# An antibody Fv against a cyanobacterial sugar ABC transporter permease

Our target was a sugar ABC transporter permease from Cyanophyceae, or possibly one domain of it: MTQQANFEITIAIQDADLDNDELQEETQNLREQLEESEIVESADLVAVNQAPVGSKAFGGFILGLLNAKVNPVNIKKLMGFLGDRLGNKQIELTLNTPDGREINLKASSREEFEFAFQKAQEWAKSNSTIEEKTNTDG

Our starting binder was this antibody Fv: VH: DVKLQESGGGSVKLGGSLKLSCVVSGFSFRSSDMSWVRQTPEKRLELVAVISYSGGYTYYPDNVKGRFTISRDNAENTLYLQMSSLKSEDTALYYCARSGRFDPIFDYWGQGTSVTVSS VL: DIQLTQSPASLAVSLGQRATISCRASQSVDAFGVSYLHWYQHKPGQPPKLLIKYASTLVSGVPARFSGSGSGTDFTLNIHPVEEEDTATYYCQHSLGKPPTFGGGTKLEIK

Co-folded model of the target and the binder:
């Protein structure tokens, strides 16, 4: 059985209606839901010592930030899940391909998450015409 | 044991209305996206409608959009399709199907209920 | 819309031989190295049954004599060896874009 290399997706959640405690609780609930759903291989909060300058911290972790590792077969499902679960919040996604390329996307509705999937796919395809075979590891 | 049982089909005149139901057991209905798929007399399969597990999102192809409404009752494990302004091309065998969440792959199907639209 | 064209429209295959069914998409159904192309079996009097998902992944409980291959726009379902119960119509279906669409079907008969 050939297994493709995982993508990494960083999910940044903002919600002006929640205080820091509430936002981080929601972020932890999302992490647990992602792991239970089997859509992702893993989902983790991001430690402060790995943070970009200017990030807000809560309890040793970056506020509202998750990192998920996802098999390519589940990227479409992940985008739909995030759109359904978080479609009324402003979400910033950073998708990292196995070959080290990165794209940043913003979405705040299920329709925008579907558009973000399409945009990321076209970006990955156009930039990976030479490297397309590296996504199929044995 | 997975069971999807459609009902409500029948004959109806052009421009008429009909409501289909599908009762589900054997899997977590409230956690599943659901769809209606139809088989035309020419044996073609066509998606008719998709509804998300919560009912918060629906999708319709252009040829039924505005005429058909998919809905669900998670307490009763029942999927519905309200059809209005029926046309002759809506004549088909209508299947209730479980779709993959956010990726419409149809892994469980019912036996279908027949709808005939006549002038 | 992505159109799926199946060939042949029908075929008759001797018991124990190989049946090969083609599905061609009007544009690629791949994203991120994944082919969003699936195969169904539809026997008269029964609901359709999912056989293969994502071009080549066999669904649990489906006999190993079914296999799928292909990527991009060209896909193949193979049945080898063909058995009596394989008499059915086979459909491909994509789930990449909206709307998801089905091929026109391929009728397989065992002679």
């Amino acid at each position: 059985m050939t297994q493709q290399a995982n993508f990494e997706i960083t999910i940044a959640i903002q919600d002006a209606d929640l205080d820091n405690d509430e936002l981080q609780e929601e972020t932890q609930n999302l992490r647990e839901q992602l792991e239970e759903s089997e859509i992702v291989e893993s989902a983790d909060l991001v430690a402060v010592n790995q943070a970009p300058v200017g990030s807000k911290a809560f309890g040793g972790f970056i506020l509202g930030l998750l990192n998920a590792k996802v098999n390519p077969v589940n990227i479409k499902k992940l985008m739909g899940f995030l759109g359904d679960r978080l479609g009324n919040k402003q979400i910033e996604l950073t998708l990292n391909t196995p070959d080290g390329r990165e794209i940043n996307l913003k979405a705040s509705s299920r329709e925008e998450f579907e558009f973000a999937f399409q945009k990321a796919q076209e970006w990955a395809k156009s930039n990976s015409t030479i490297e397309e075979k590296t996504n199929t590891d044995g | 044991d997975v069971k999807l049982q459609e009902s409500g089909g029948g004959s109806v005149k052009l421009g008429g209305s009909l409501k289909l139901s599908c009762v589900v057991s054997g899997f977590s209905f409230r956690s599943s996206d659901m769809s209606w798929v139809r088989q035309t007399p020419e044996k073609r399969l066509e998606l008719v409608a998709v509804i998300s597990y919560s009912g918060g999102y629906t999708y319709y192809p252009d040829n039924v959009k505005g005429r058909f409404t998919i809905s669900r009752d998670n307490a009763e494990n029942t999927l519905y399709l309200q059809m209005s302004s029926l046309k002759s091309e809506d004549t088909a065998l209508y299947y209730c199907a479980r779709s993959g969440r956010f990726d419409p792959i149809f892994d469980y199907w019912g036996q279908g209920t027949s709808v005939t639209v006549s002038s | 819309d992505i159109q799926l064209t199946q060939s042949p429209a029908s075929l008759a295959v001797s018991l124990g031989q190989r049946a090969t069914i083609s599905c061609r998409a009007s544009q690629s159904v791949d994203a991120f190295g994944v082919s969003y192309l699936h195969w169904y079996q539809h026997k008269p009097g029964q609901p359709p049954k999912l056989l293969i998902k994502y071009a080549s992944t066999l669904v649990s409980g489906v006999p190993a004599r079914f296999s799928g291959s292909g990527s991009g726009t060209d896909f193949t379902l193979n049945i080898h060896p063909v058995e009596e119960e394989d008499t059915a119509t086979y459909y491909c279906q994509h789930s990449l874009g909206k709307p998801p669409t089905f091929g026109g079907g391929t009728k397989l008969e065992i002679k």

The site was mostly helical. One side ran from target P72 to R85 and included K76 and D84. The other ran from target R110 to K125, with F113 and F117 set among polar residues such as E114 and Q121.

I will call binder residues heavy or light, numbered sequentially along each chain. The structures and the effect of every change were inferred from computer predictions, and nothing was measured. Each design was compared with the reference, meaning the best design up to that point.

## Heavy CDR3, the CDR1 loops and light CDR3

The first design combined heavy R101Y + light D30Q. Heavy R101 had rested against target F81, while light D30 had only grazed target Q121. All told, this variant was predicted to bind more strongly, and it became the reference.

Heavy Y101 formed a hydrogen bond with target E114, and its neighbour F102 gained packing against target F113 and F117, although light A31 and heavy D103 lost some packing. Better seating of heavy F102 among aromatic rings may explain the gain, but neither change was tested alone.

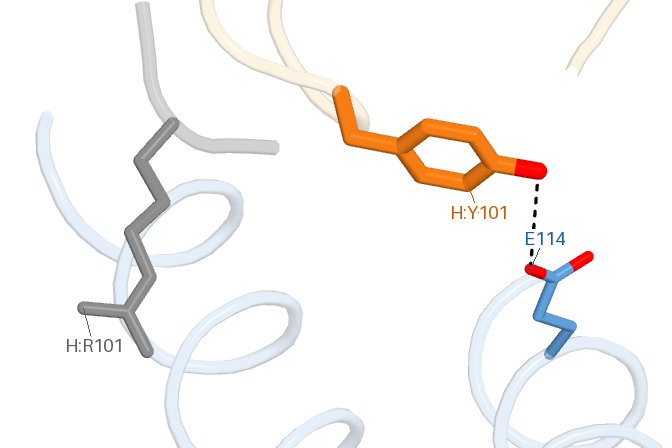
Heavy R101Y near target E114, with the old binder laid onto the new pose, the old side chain gray, the new one orange and the target blue. These views use one predicted model apiece and draw its polar contacts as dashes; only those that persist from model to model count as bonds in the text.

Next came heavy D33E + light Q30D. Heavy D33 had sat near the like charge of target D84, and light Q30 had brushed target K125 and S128. Swapping in this pair left an about equally good binder in the prediction, so the reference stood.

Heavy E33 just reached target R110, and light D30 made a backbone hydrogen bond to target Q121. Target E114 gained a salt bridge with light K98 but lost its hydrogen bond with heavy Y101. Perhaps these trades cancelled out.

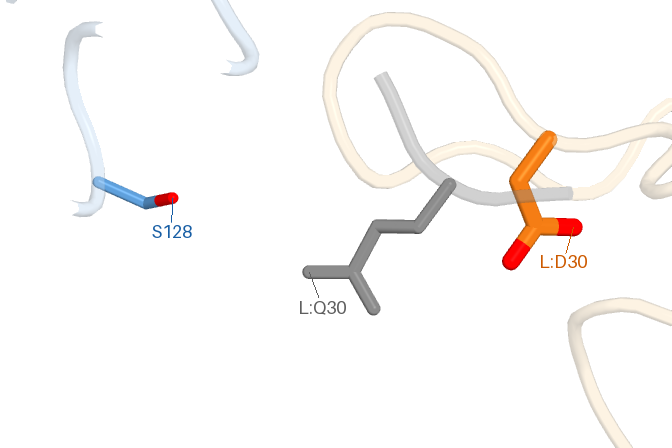
Light Q30D, shown with target S128.

In light Q30N + K98Y, both old residues had made only glancing contact, Q30 with target K125 and S128, and K98 with target E114. When these changes were applied, predicted binding fell sharply. No reliable pose emerged, and such faint contacts hardly explain the drop, though losing a positive charge near target E114 may have contributed.

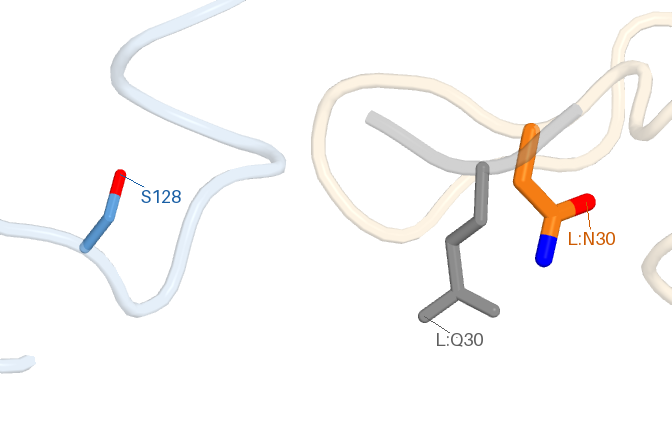
Light Q30N, shown with target S128.

## Around target K76, D84 and R110

Now consider heavy Y53R + D103Q. Heavy Y53 had lain against target D84 and R85, and heavy D103 against target K76. The pair rendered the binder far less potent in the model, and its placement became uncertain. Adding a positive charge and removing a negative one may have suited these basic surroundings poorly.

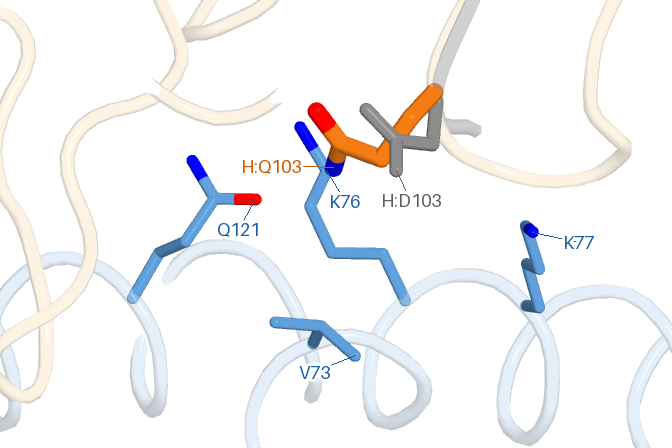
Heavy D103Q, laid onto the earlier design's pose, with target V73, K76, K77 and Q121.

Heavy Y53N + D103Q altered the same contacts, with target D84 and R85 and with target K76, this time using neutral amides at both positions. Overall, the variant was predicted to bind much more weakly, with no dependable pose. The shared heavy D103Q was a suspect, but both designs had also changed heavy Y53.

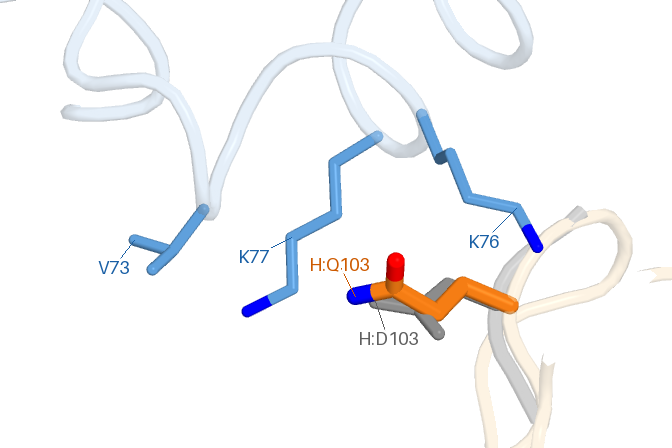
Heavy D103Q, laid onto the earlier design's pose, beside target V73, K76 and K77.

Heavy Y57H changed only the tyrosine that had leaned on target R110. Swapping in histidine left a far weaker predicted binder, which could not be placed with confidence. A tyrosine ring offers arginine a broad, electron-rich face, and the smaller, more polar histidine was probably a poor substitute.

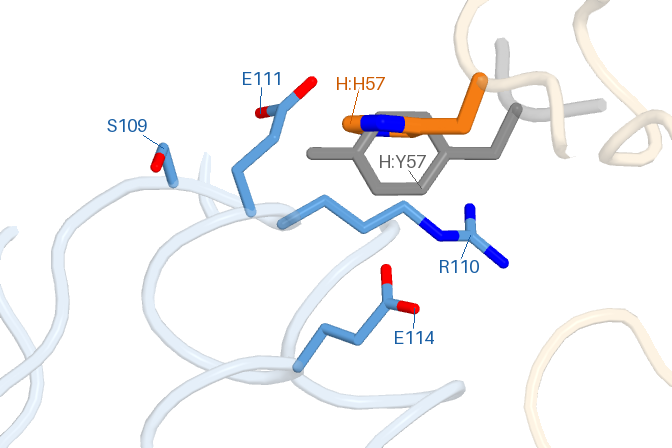
Heavy Y57H with target S109, R110, E111 and E114.

## Light CDR1 and the heavy loops

The next design was heavy G56E + light F32E. Heavy G56 had no consistent partner, whereas light F32 had nestled among target F7, I75, F117, A120, Q121 and A124. With both glutamates in place, computed binding dropped steeply and the pose was unresolved. A charge in that largely hydrophobic pocket was a plausible cause, although the glycine change may also have mattered.

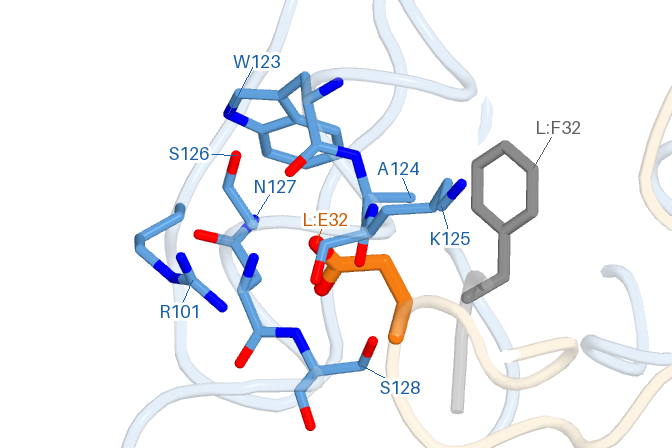
Light F32E, laid onto the earlier design's pose, with target R101 and W123 through S128.

Heavy D103S replaced just the aspartate lying against target K76. It rendered the binder much less potent in the prediction, leaving no trustworthy contacts to inspect. Here the position was isolated. Since both designs with glutamine there had also fared badly, I would infer that a negative charge near target K76 mattered, or that aspartate helped shape the loop.

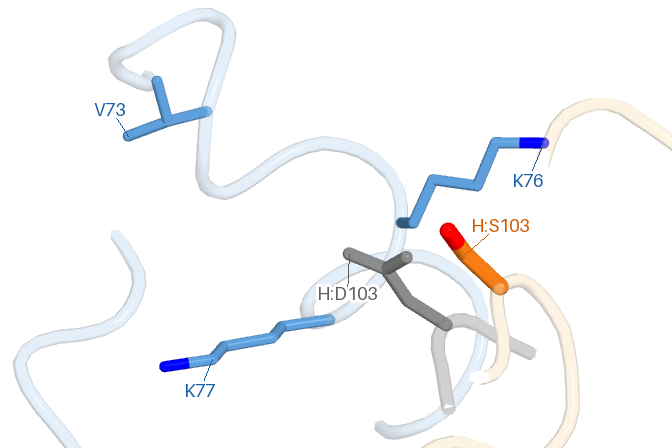
Heavy D103S beside target V73, K76 and K77.

Then came heavy Y53N + light Y36F. The heavy tyrosine had touched target D84 and R85, and the light one target K76. Taken together, the changes gave much weaker predicted binding and no settled pose. The hydroxyl of light Y36 may have been useful near the lysine, but its loss cannot be separated from the arrival of heavy N53.

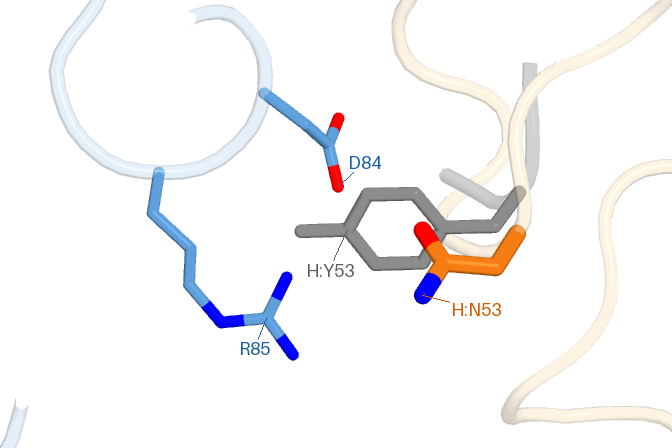
Heavy Y53N with target D84 and R85.

Light A31N changed an alanine that had skimmed target Q121, A124 and K125. Putting in asparagine left the binder far weaker by prediction, and its position was unclear. There may have been little room for a larger, polar side chain so close to the helix. A faint contact, then, need not mean a position is free to vary.

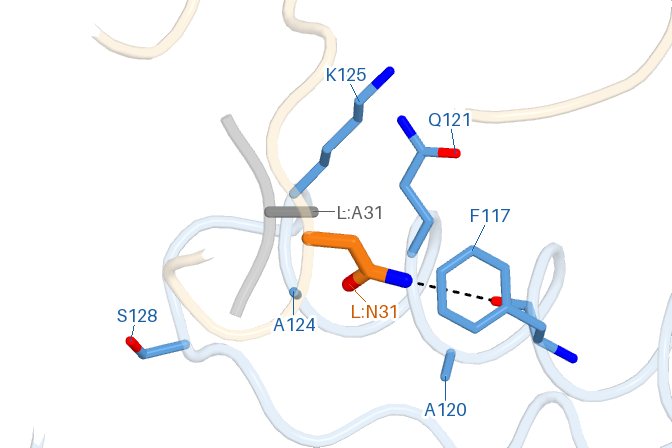
Light A31N with target F117, A120, Q121, A124, K125 and S128.

Heavy Y57R + F102K exchanged aromatic rings for positive charges. Heavy Y57 had contacted target R110. Heavy F102 had packed among target M79, G80, F113, E114 and F117, with a backbone hydrogen bond to target K76. Once the pair was applied, modelled binding went far down, without a credible pose. Arginine may have repelled target R110, and lysine probably suited the hydrophobic patch poorly. Either could have been enough.

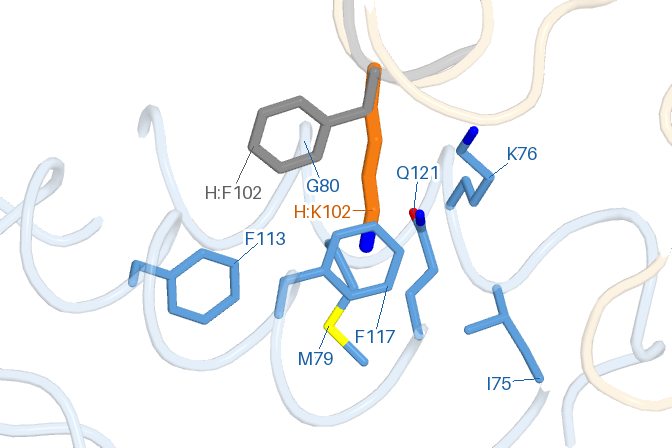
Heavy F102K, laid onto the earlier design's pose, with target residues including K76, M79, G80, F113 and F117.

In heavy G56D + light V34P, the glycine had made no lasting contact, and the valine had covered target P72 and V73. These changes rendered the binder far less potent as modelled, and no clear arrangement emerged. Replacing glycine and introducing proline both restrict the backbone, so either loop might have been distorted.

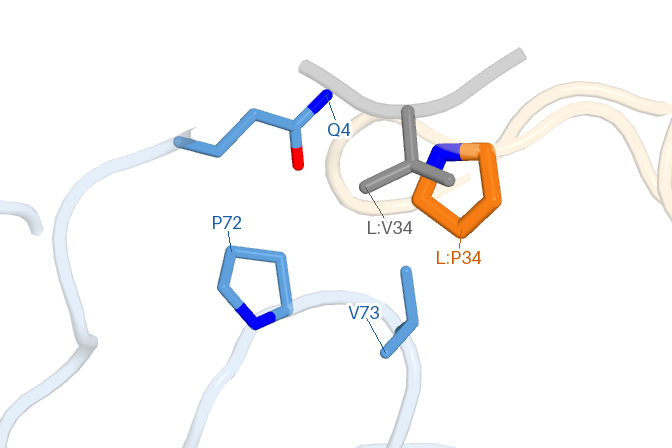
Light V34P with target Q4, P72 and V73.

## The flanks at target K125 and D84

Let us turn to heavy R30K + light L96E. Heavy R30 had no regular contact with the target, while light L96 had made backbone hydrogen bonds to target K76 and Q121. All told, this variant was predicted to bind more strongly, and both changes were carried into the new reference.

Light E96 kept those bonds and added packing and a salt bridge with target K125. Across the site, heavy S52 and S54 gained hydrogen bonds to target D84, while light F32 lost its contact with target A120. Heavy K30 still had no partner, so the salt bridge was the likelier explanation, though it was not isolated.

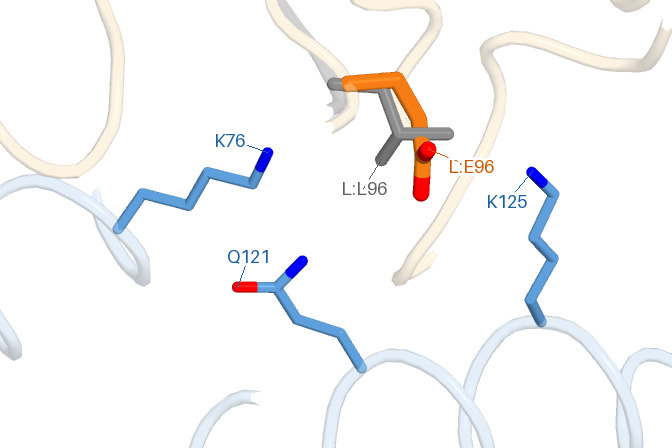
Light L96E with target K76, Q121 and K125.

Heavy G55N + F102Y followed. Heavy G55 had grazed target D84, and heavy F102 had sat among target K76, M79, G80, F113, E114 and F117. Swapping in the pair left a much weaker predicted binder.

Heavy Y102 hydrogen-bonded to target R110 and E114 but no longer packed against target K76 or F113. Heavy N55 bonded to the backbone of target D84, while heavy S52 and the backbone of heavy S54 lost their bonds to that residue. The new polar contacts apparently did not repay what was disturbed.

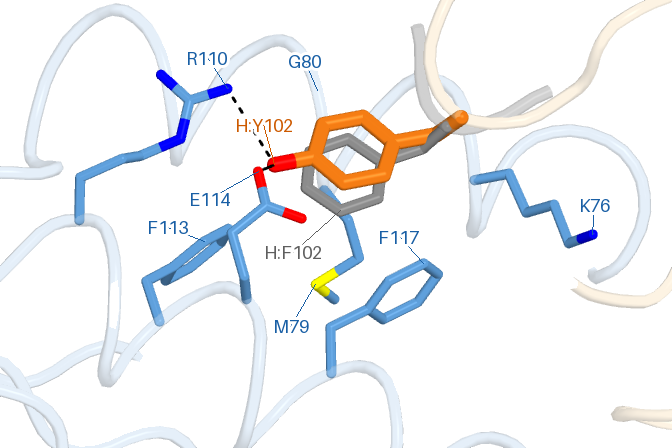
Heavy F102Y among target K76, M79, G80, R110, F113, E114 and F117.

Another design paired heavy Y57D + Y101W. By now heavy Y57 had lain across target G83, D84, R110 and E114, bonding to the R110 backbone, and heavy Y101 had packed against and hydrogen-bonded to target E114. When these changes were made, predicted binding fell a long way.

Heavy W101 kept a hydrogen bond to target E114. Heavy D57 formed a salt bridge with target R110 but sat near the like charge of E114, and its loop lost contacts with target D84 and R85. Lost ring packing and charge repulsion probably outweighed the bridge, though the tryptophan may have contributed.

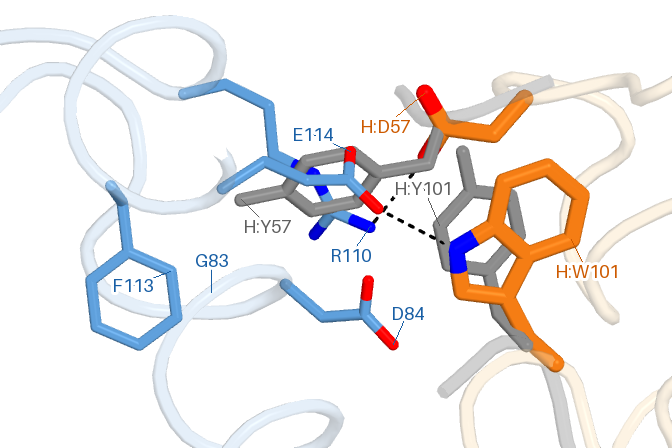
Heavy Y57D + Y101W with target G83, D84, R110, F113 and E114.

Heavy Y53G removed the side chain that had rested on target D84 and R85. It rendered the binder more potent in the prediction, and this design became the reference.

Heavy G53 made a backbone hydrogen bond to target D84, heavy S52 gained packing there, and light E96 added a hydrogen bond to target Q121. Glycine may have let the loop fit more closely around the aspartate. Arginine and asparagine had been tried here only alongside other changes, so those losses had never shown that the ring was needed.

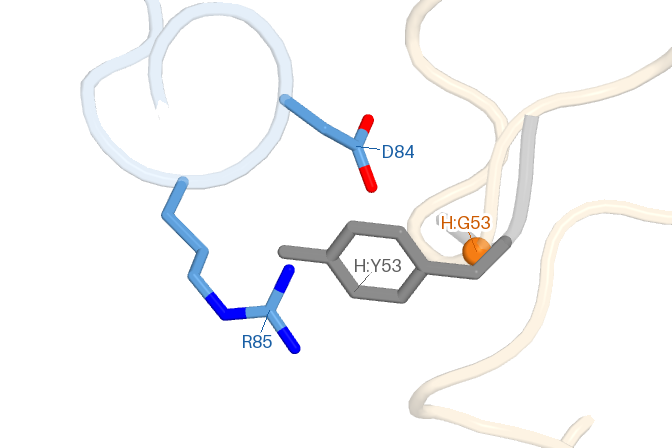
Heavy Y53G beside target D84 and R85.

## The whole interface

The best design overall carried heavy R30K + Y53G + R101Y and light D30Q + L96E. It was predicted to bind far better than the start, with a confidently modelled interface.

Here is its sequence: VH: DVKLQESGGGSVKLGGSLKLSCVVSGFSFKSSDMSWVRQTPEKRLELVAVISGSGGYTYYPDNVKGRFTISRDNAENTLYLQMSSLKSEDTALYYCARSGYFDPIFDYWGQGTSVTVSS VL: DIQLTQSPASLAVSLGQRATISCRASQSVQAFGVSYLHWYQHKPGQPPKLLIKYASTLVSGVPARFSGSGSGTDFTLNIHPVEEEDTATYYCQHSEGKPPTFGGGTKLEIK

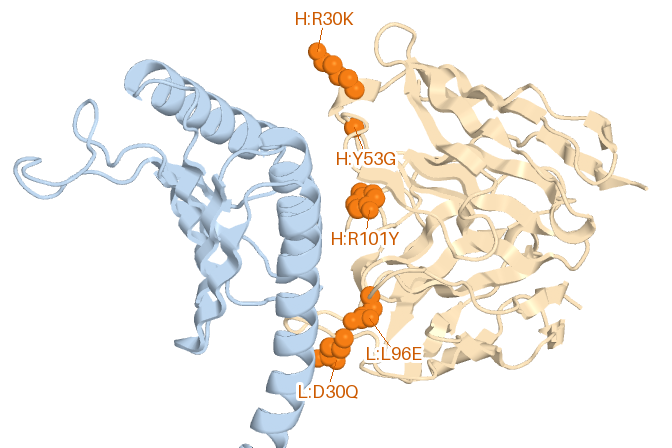
The whole final complex, with the target pale blue, the binder pale orange and the side chains that differ from the start as orange spheres.

So what did this target want? The predictions favored phenylalanines at light 32 and heavy 102, packed into hydrophobic patches around target F117. Nearby, they favored tyrosines at heavy 57, against target R110, and heavy 101, bonded to target E114.

Around that core, the preferred designs met the target's lysines with acids, heavy D103 by K76 and light E96 by K125. They held target D84 with small residues, heavy S52, G53 and S54. They also kept a small light A31, light V34 over target P72 and V73, and light Y36 against target K76.

The predictions argued against enlarging light A31, neutralizing heavy D103 or replacing heavy Y57. With less certainty, because the changes came in pairs, they disfavored charge or added polarity at the two phenylalanines, acids at heavy 56 and proline at light 34. They tended to reward new polar contacts where the aromatic packing was largely preserved.